# Changing a minibinder's side chains against an MXAN-0049 immunity protein

The surface this binder covers combines short strands, a small helical patch and many loops, with exposed aromatic rings among polar and acidic side chains. It belongs to an Immunity MXAN-0049 protein domain-containing protein from Oceanospirillales.

Target sequence: MKMYVLSADTNHYATFVPVDEDYDEVFGDLWCKGEELSANWPKPLEIELDEEDENKPVGDFGFLFSGSLVLSNRAKELLSGMLSAQDELMQLSLAGEDYWLLNIRNILNALNAEATEFNEVGLLVKRVFDSRLVSSSDFFKIEEDNKTYIYCSERAVDVMKASGLTGLVFEEVDVV

Starting binder, 80 residues: MNKKIIQEQQFIVNNIELFPSISIIKIYFKEHKRFFAKFTKEELKEFLELQKRVVELGKEKGLYTEEEIEYLEEVGKIYQ

A model of the two together, with the target as the first chain:
Amino acid sequence: MKMYVLSADTNHYATFVPVDEDYDEVFGDLWCKGEELSANWPKPLEIELDEEDENKPVGDFGFLFSGSLVLSNRAKELLSGMLSAQDELMQLSLAGEDYWLLNIRNILNALNAEATEFNEVGLLVKRVFDSRLVSSSDFFKIEEDNKTYIYCSERAVDVMKASGLTGLVFEEVDVV
Amino acid sequence: MNKKIIQEQQFIVNNIELFPSISIIKIYFKEHKRFFAKFTKEELKEFLELQKRVVELGKEKGLYTEEEIEYLEEVGKIYQ
């Protein structure tokens, strides 16, 4: 069984920022650390390309914030059937086109306790997943890395790779 | 917000081996710099010291290329 961590291909594709520098006064903390965002999402959040990336193409996937993904309509349609019930898609707007912020709220106890290594002060050094603990989930996060990374199943990766969608990099993670 | 940003940066320092490329560190920095205008001088100094620590750990542990290290150093200098 293979599992992956998702990363944005920031070398080839643009990243995004909110247009309004004070977006947090309306939308709050958008770090996607497990909180429900959809109930307090009053309007599409306007986004733009990061100034540094103006010469890069826009991918179907990208980062707005470290714990979340920006999805094109095509990416949203592809992934929506693979999400867990608590996961959310919030409306974004990029120059009048619909985009979506993916908020993964499926937080699993997914690490194999025997193989995972923590240092003397209890910080995670080596993450090893347990296939028995994640077998029904295509996308999830864990508490141990402060919900920073989105992890995904081989099934989800195969679907995304076959789609021709752009903007993601997949890195295999240790699984027992 | 400012405390959460500093705590997040401290988490990166404490768990540097979970960040094997600068891709996600760049995203964190882009996310955090938007709030720098709201930081006190002390908060900004604390954040930038933690960013410097990320660069030092990346060098010590051989995690990042010379180009990646140079990028992180140049970005950090902008806000000193």

Every structure and outcome here is a computer prediction, untested by experiment. Each step mutates the best design so far and is compared with it. The starting binder has no reliably predicted position on the target.

## Step 1: Glu31→Asp and Tyr71→Pro

Glu31→Asp in binder helix 2, with Tyr71→Pro in helix 4, lowers predicted affinity. Neither version docks convincingly, so contacts offer no explanation. Proline often disrupts helices, but the two effects cannot be separated.

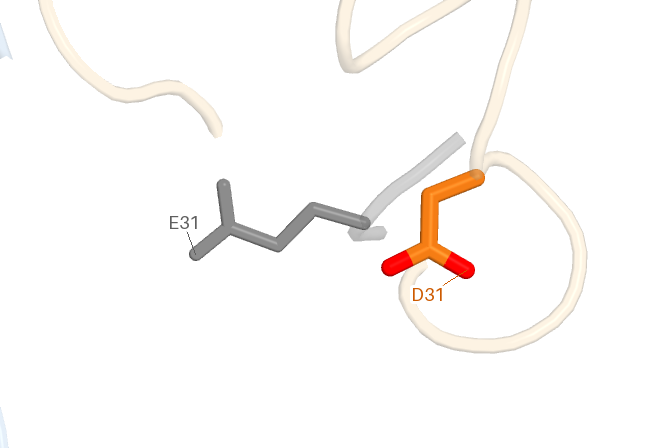
Glu31→Asp, with the old binder overlaid on the new pose (old side chain gray, new orange); target residues, blue in close-ups, are too distant to appear. The close-ups each come from a single predicted structure, whose polar contacts are dashed; only those that persist from model to model count as bonds in the text.

## Step 2: His32→Tyr

With His32→Tyr in helix 2, predicted binding is far stronger, and the mutation is kept. The binder now settles into a defined position. Tyr32 itself makes no consistent contact with the target, so the benefit may be indirect, perhaps through steadying its helix.

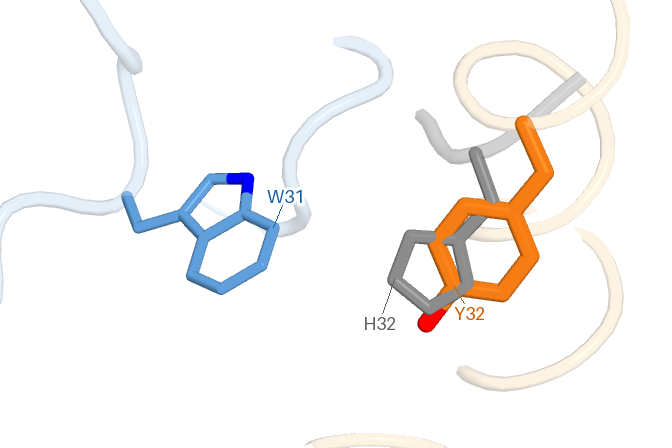
His32→Tyr, shown with target Trp31.

## Step 3: Met1→Phe and Glu8→Ala

Met1→Phe and Glu8→Ala together score far below the best design so far. The binder's terminal Met1 rested against target Asp29 and Trp31, while Glu8 in helix 1 touched that tryptophan and hydrogen-bonded to target Asn146. The variant loses its defined position, and either mutation could be responsible.

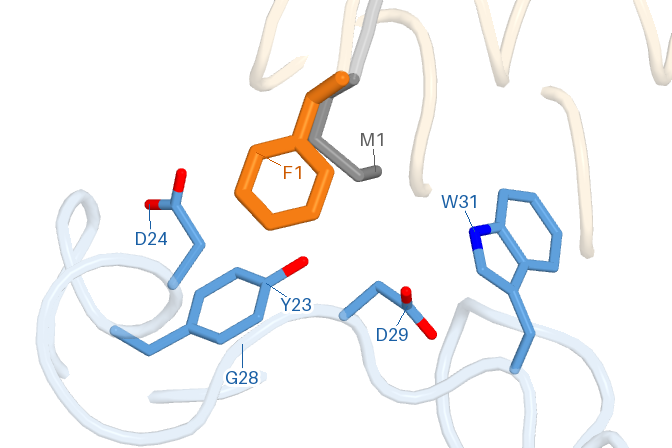
Met1→Phe near target Asp29 and Trp31.

## Step 4: Asn14→Trp and Tyr28→Arg

Asn14→Trp with Tyr28→Arg gives a poorer predicted binder. In helix 1, Trp14 touches target Leu123 just as asparagine did. In helix 2, Tyr28 lay against target Ser66 and Gly67. Arginine hydrogen-bonds to target Ser66 and Thr148 but brings its positive charge near target Lys33, a repulsion that may contribute to the loss.

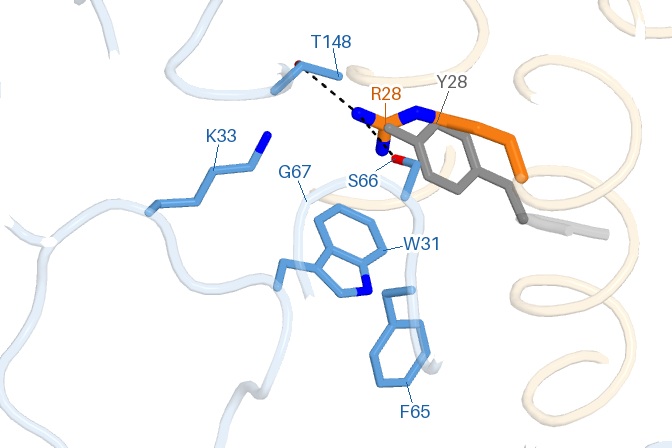
Tyr28→Arg among target Lys33, Ser66 and Thr148.

## Step 5: Glu8→Tyr and Ile27→Glu

Predicted affinity is much lower with Glu8→Tyr and Ile27→Glu. Tyr8 still touches target Trp31 but lacks the hydrogen bond to Asn146. Ile27 in helix 2 sat against target Thr10, Thr15, Phe63 and Phe65, and glutamate keeps all but Thr10. Placing a charge against those rings is probably costly, although this pair does not isolate the effect.

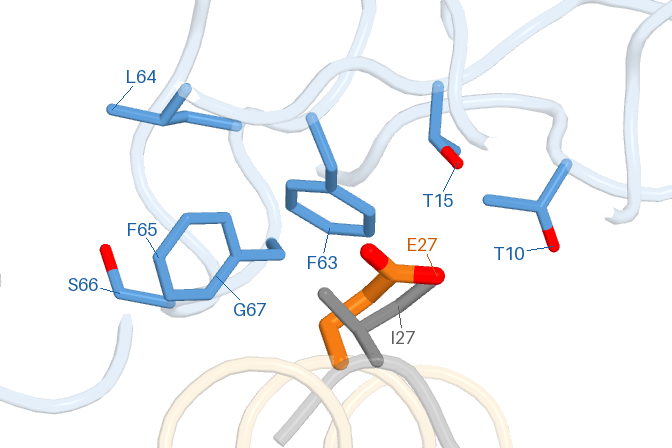
Ile27→Glu beside target Thr15, Phe63 and Phe65.

## Step 6: Leu18→His

Leu18→His is predicted to destabilize the complex greatly. From the loop between binder helices 1 and 2, leucine contacted target Leu124, Arg127 and Asp145, and its backbone hydrogen-bonded to Tyr149. Histidine trades these for contact with target Val125 and a hydrogen bond to its backbone. The polar ring seems to seat this loop less well.

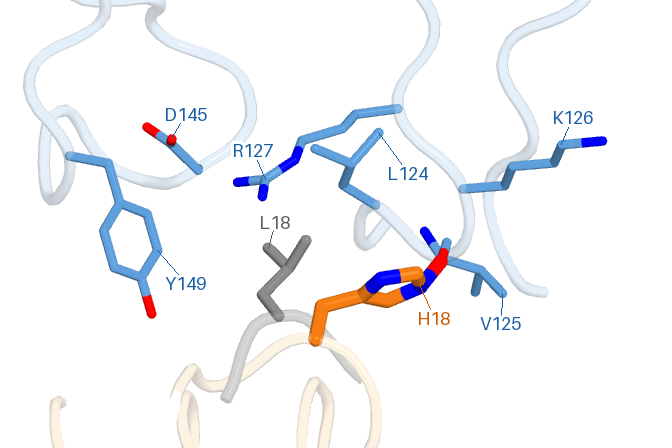
Leu18→His near target Leu124, Val125, Arg127 and Tyr149.

## Step 7: Phe11→His and Phe35→Tyr

The pair Phe11→His and Phe35→Tyr makes predicted binding far weaker. Phe11 in helix 1 covered target Asp145 and Asn146, and Phe35 in helix 2 covered target Tyr23 and Asp24. With both rings more polar, the binder can no longer be placed reliably, and their separate contributions are unclear.

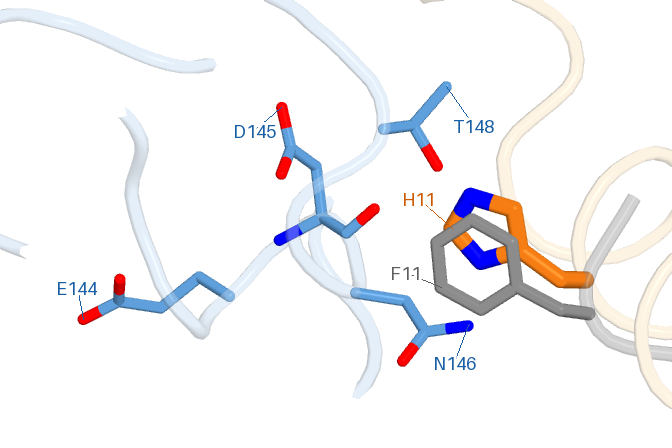
Phe11→His near target Asp145 and Asn146.

## Step 8: Met1→Val

Met1→Val scores far below the best design so far. Methionine reached target Asp29 and Trp31, whereas the short, branched valine only grazes target Asp24. Elsewhere, binder Arg34 loses its bonds to target Asp20 and Glu21. Methionine's flexible reach may help position the binder, which would also fit step 3.

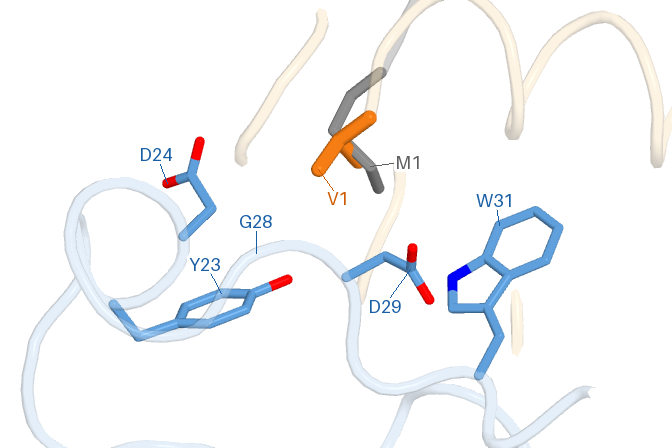
Met1→Val near target Asp24, Asp29 and Trp31.

## Step 9: Arg34→His

Predicted affinity is lower after Arg34→His in helix 2. Arginine hydrogen-bonded to the backbone of target Pro18 and Asp20, touched Phe65 and formed a salt bridge with Glu21. Histidine reaches only Glu21, including its backbone. Being shorter and mostly neutral, it probably cannot span this acidic loop as arginine does.

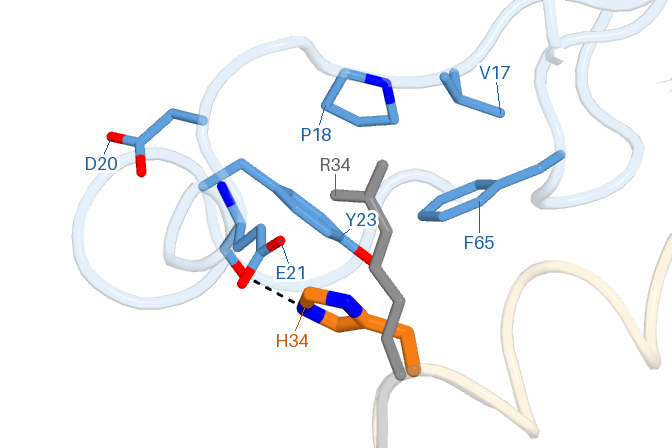
Arg34→His beside target Pro18, Asp20 and Glu21.

## Step 10: Ser23→Asn and Glu31→Gln

Ser23→Asn and Glu31→Gln, both in helix 2, give a better predicted binder, and both join Tyr32 in the best design so far. Serine only brushed target Thr10, while asparagine rests against it and hydrogen-bonds to both Thr10 and the backbone of Ala8.

Binder Glu31 hydrogen-bonded to target Tyr23 and Trp31. Glutamine instead bonds to the backbone of target Phe16 and Leu64, lying against Val17, Leu64 and Phe65. A neutral amide can both donate and accept hydrogen bonds, which plausibly suits backbone groups in greasy surroundings. Neither mutation is tested alone, so the credit belongs to the pair.

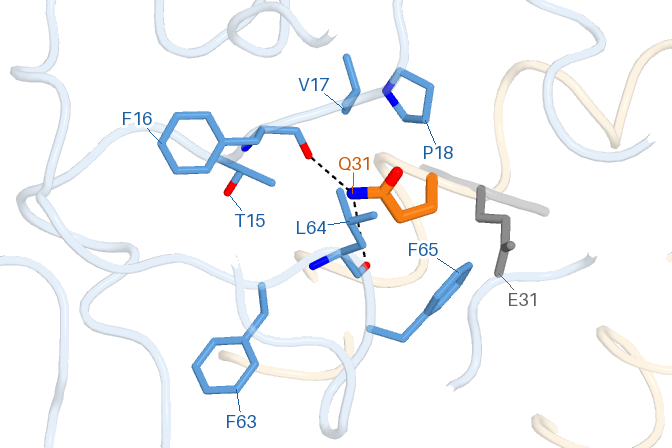
Glu31→Gln among target Phe16, Val17, Leu64 and Phe65.

## Step 11: Tyr28→Phe

Tyr28→Phe leaves predicted binding much weaker. Phenylalanine stays against target Phe65 and Ser66 but loses tyrosine's hydrogen bond to Ser66 and its contact with Trp31. Only a hydroxyl is removed, suggesting that this group anchors the ring. Arginine also bonded to Ser66 in step 4, so that bond alone may not suffice.

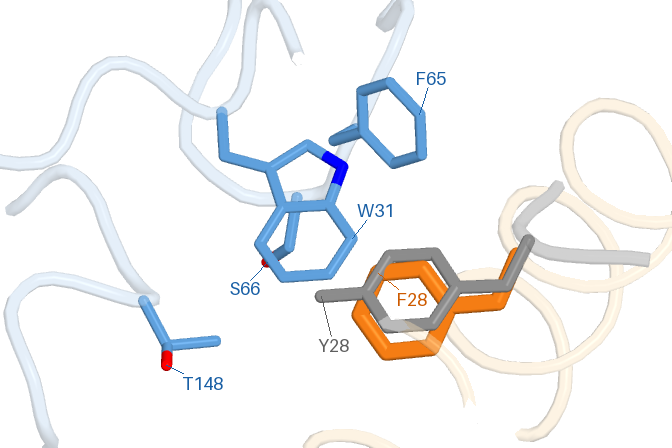
Tyr28→Phe beside target Trp31, Phe65 and Ser66.

## Step 12: Lys33→Glu

Lys33→Glu in helix 2 is predicted to destabilize the complex. Lysine formed salt bridges with target Asp50, Glu51 and Glu52, while glutamate finds no lasting partner. The likely reason is that the reversed charge turns attraction to this acidic loop into repulsion.

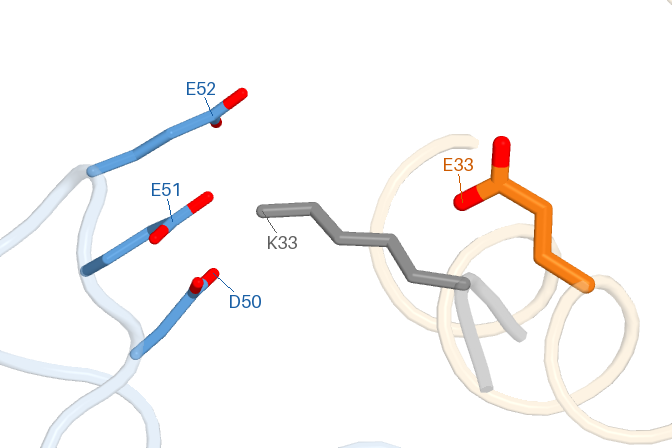
Lys33→Glu facing target Asp50, Glu51 and Glu52.

## Step 13: Asn15→Ile and Asn23→Gly

Combining Asn15→Ile with Asn23→Gly makes a far poorer predicted binder, whose placement becomes uncertain. The binder's loop residue Asn15 only skimmed target Leu123 and Leu124, while Asn23 hydrogen-bonded to target Ala8 and Thr10. Glycine removes that bonding side chain and may loosen helix 2, but isoleucine could also disturb the loop.

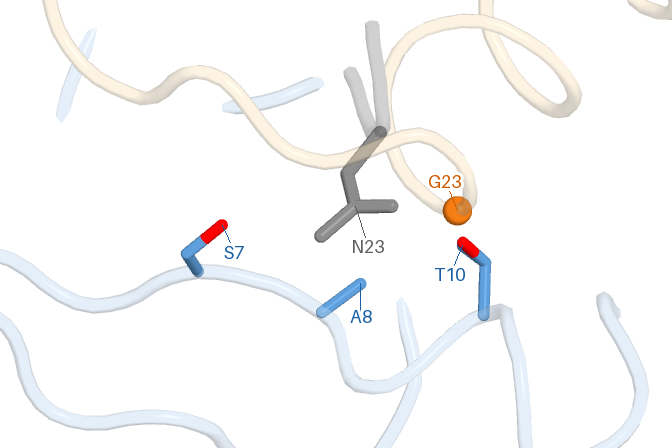
Asn23→Gly near target Ser7, Ala8 and Thr10, with the variant overlaid on the earlier design's pose.

## Step 14: Phe35→Tyr

On its own, Phe35→Tyr scores below the best design so far. Tyrosine keeps the contacts with target Tyr23 and Asp24 and adds hydrogen bonds to both, so the contacts do not explain the decline. Extra hydrogen bonds need not mean stronger predicted binding.

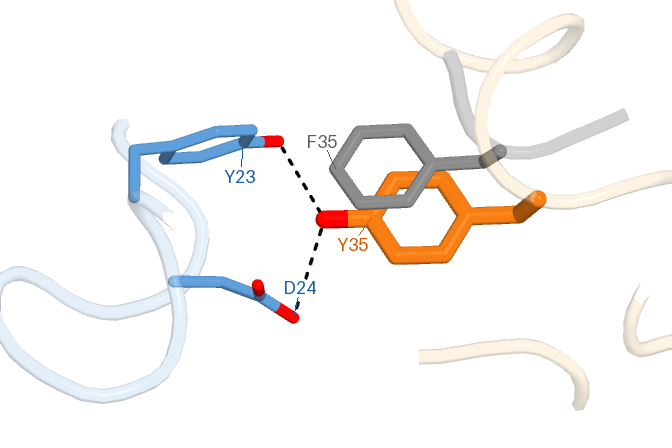
Phe35→Tyr against target Tyr23 and Asp24.

## Step 15: Gln31→Tyr

Predicted affinity falls sharply with Gln31→Tyr. The ring hydrogen-bonds to target Tyr23, Trp31 and the backbone of Asp29, but gives up glutamine's bonds to the backbone of Phe16 and Leu64. Binder Tyr28 also loses its hold on target Trp31 and its bond to Ser66, suggesting that the added bulk displaces a neighbor.

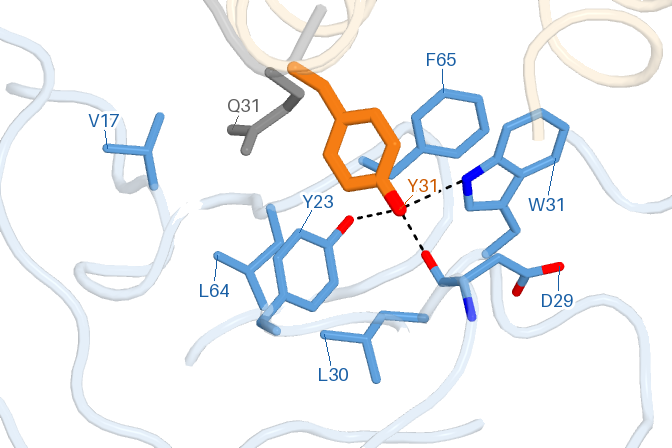
Gln31→Tyr among target Tyr23, Asp29, Trp31 and Leu64.

## Step 16: Arg34→Tyr

Arg34→Tyr yields far weaker predicted binding. Tyrosine still touches target Glu21 and Tyr23 and bonds to the backbone of Pro18, but the bond to Asp20 disappears. As with histidine, a ring appears to be a poor substitute for a long, positive side chain that donates several hydrogen bonds.

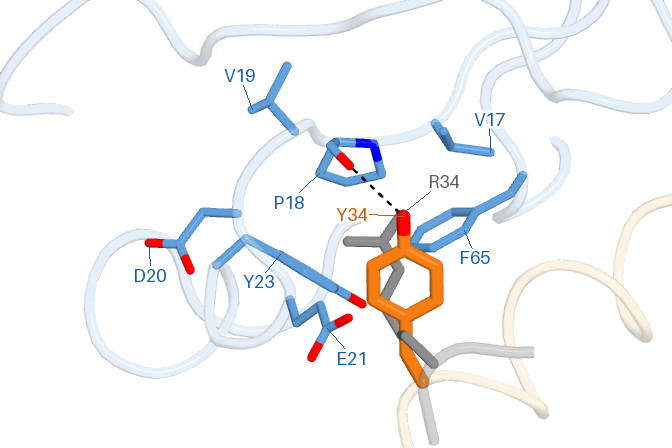
Arg34→Tyr beside target Pro18, Asp20, Glu21 and Tyr23.

## Step 17: Asn15→Leu and Phe35→Tyr

Asn15→Leu with Phe35→Tyr scores far below the best design so far. Asn15's light contact with target Leu123 and Leu124 and Phe35's contact with target Tyr23 and Asp24 give way to an uncertain docking. Tyr35 alone costs less, so leucine appears to add to the damage. Asparagine may help shape the binder's loop, consistent with step 13.

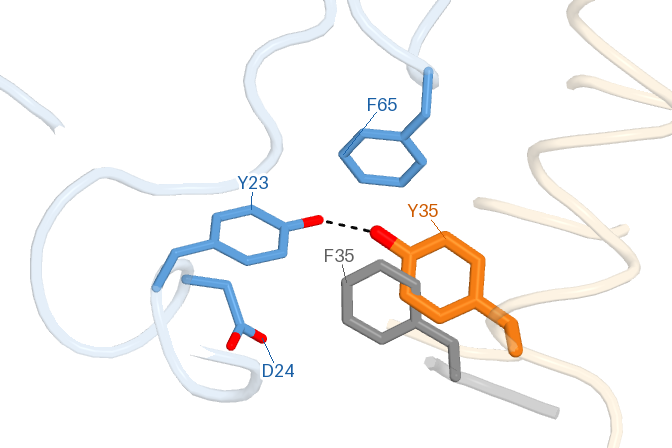
Phe35→Tyr with target Tyr23, Asp24 and Phe65.

## Step 18: Gln31→Phe

Gln31→Phe is predicted to destabilize the complex substantially. Phenylalanine lies against target Pro18, Tyr23 and Phe65 but cannot supply glutamine's hydrogen bonds to the target backbone. Binder Tyr28 again loses contact with target Trp31. Both aromatic replacements suggest that this site favors a slim amide.

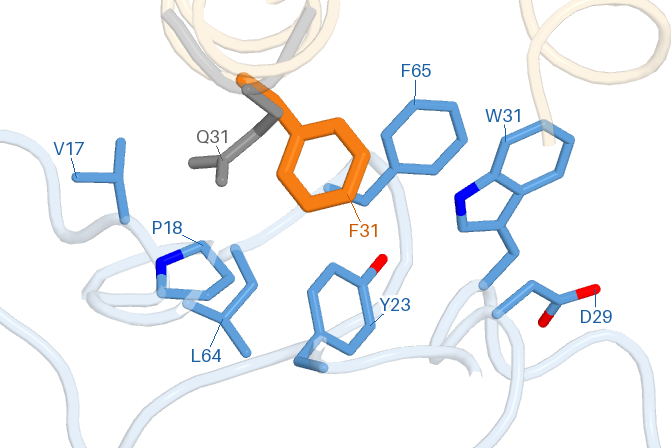
Gln31→Phe among target Pro18, Tyr23 and Phe65.

## The final design

The best design overall comes from step 10 and carries Ser23→Asn, Glu31→Gln and His32→Tyr. Its predicted binding is far stronger than the starting binder's, and its interface is modelled with confidence.

Final sequence: MNKKIIQEQQFIVNNIELFPSINIIKIYFKQYKRFFAKFTKEELKEFLELQKRVVELGKEKGLYTEEEIEYLEEVGKIYQ

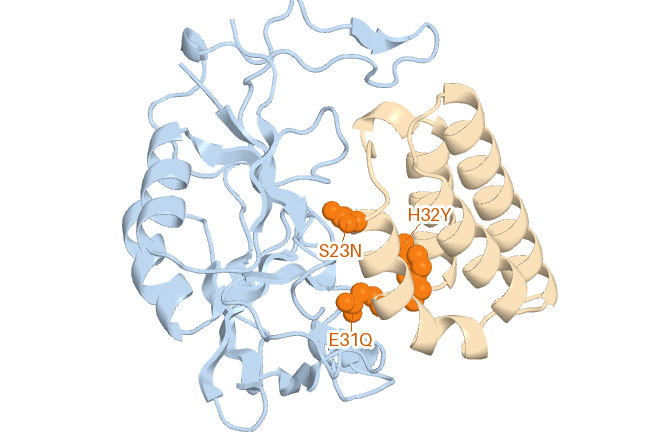
The final complex, with the target pale blue, the binder pale orange and side chains that differ from the start as orange spheres.

## What this target wants from a binder

The predictions favor an interface carried mainly by binder helix 2. At its center, they favor nonpolar Ile27 against target Phe63, and tyrosines at binder positions 28 and 32 against target Trp31 and Phe65, with Tyr28's hydroxyl available to bond to Ser66. The amides of binder Asn23 and Gln31, favored as a pair, reach the target's backbone.

Along the acidic edge, positive side chains are preferred: binder Lys33 faces target Asp50 through Glu52, and binder Arg34 reaches the backbone of target Pro18 and Asp20. Binder Met1, Leu18 and Phe35 each outscore the replacements tried, while the case for Phe11, Asn15 and Ile27 rests on paired mutations.

The predictions argue against aromatic rings at binder positions 31 and 34, a negative charge at 33, valine at 1 and histidine at 18. Hydroxyls depend on their surroundings: the models favor keeping the one at position 28 and leaving it off at 35.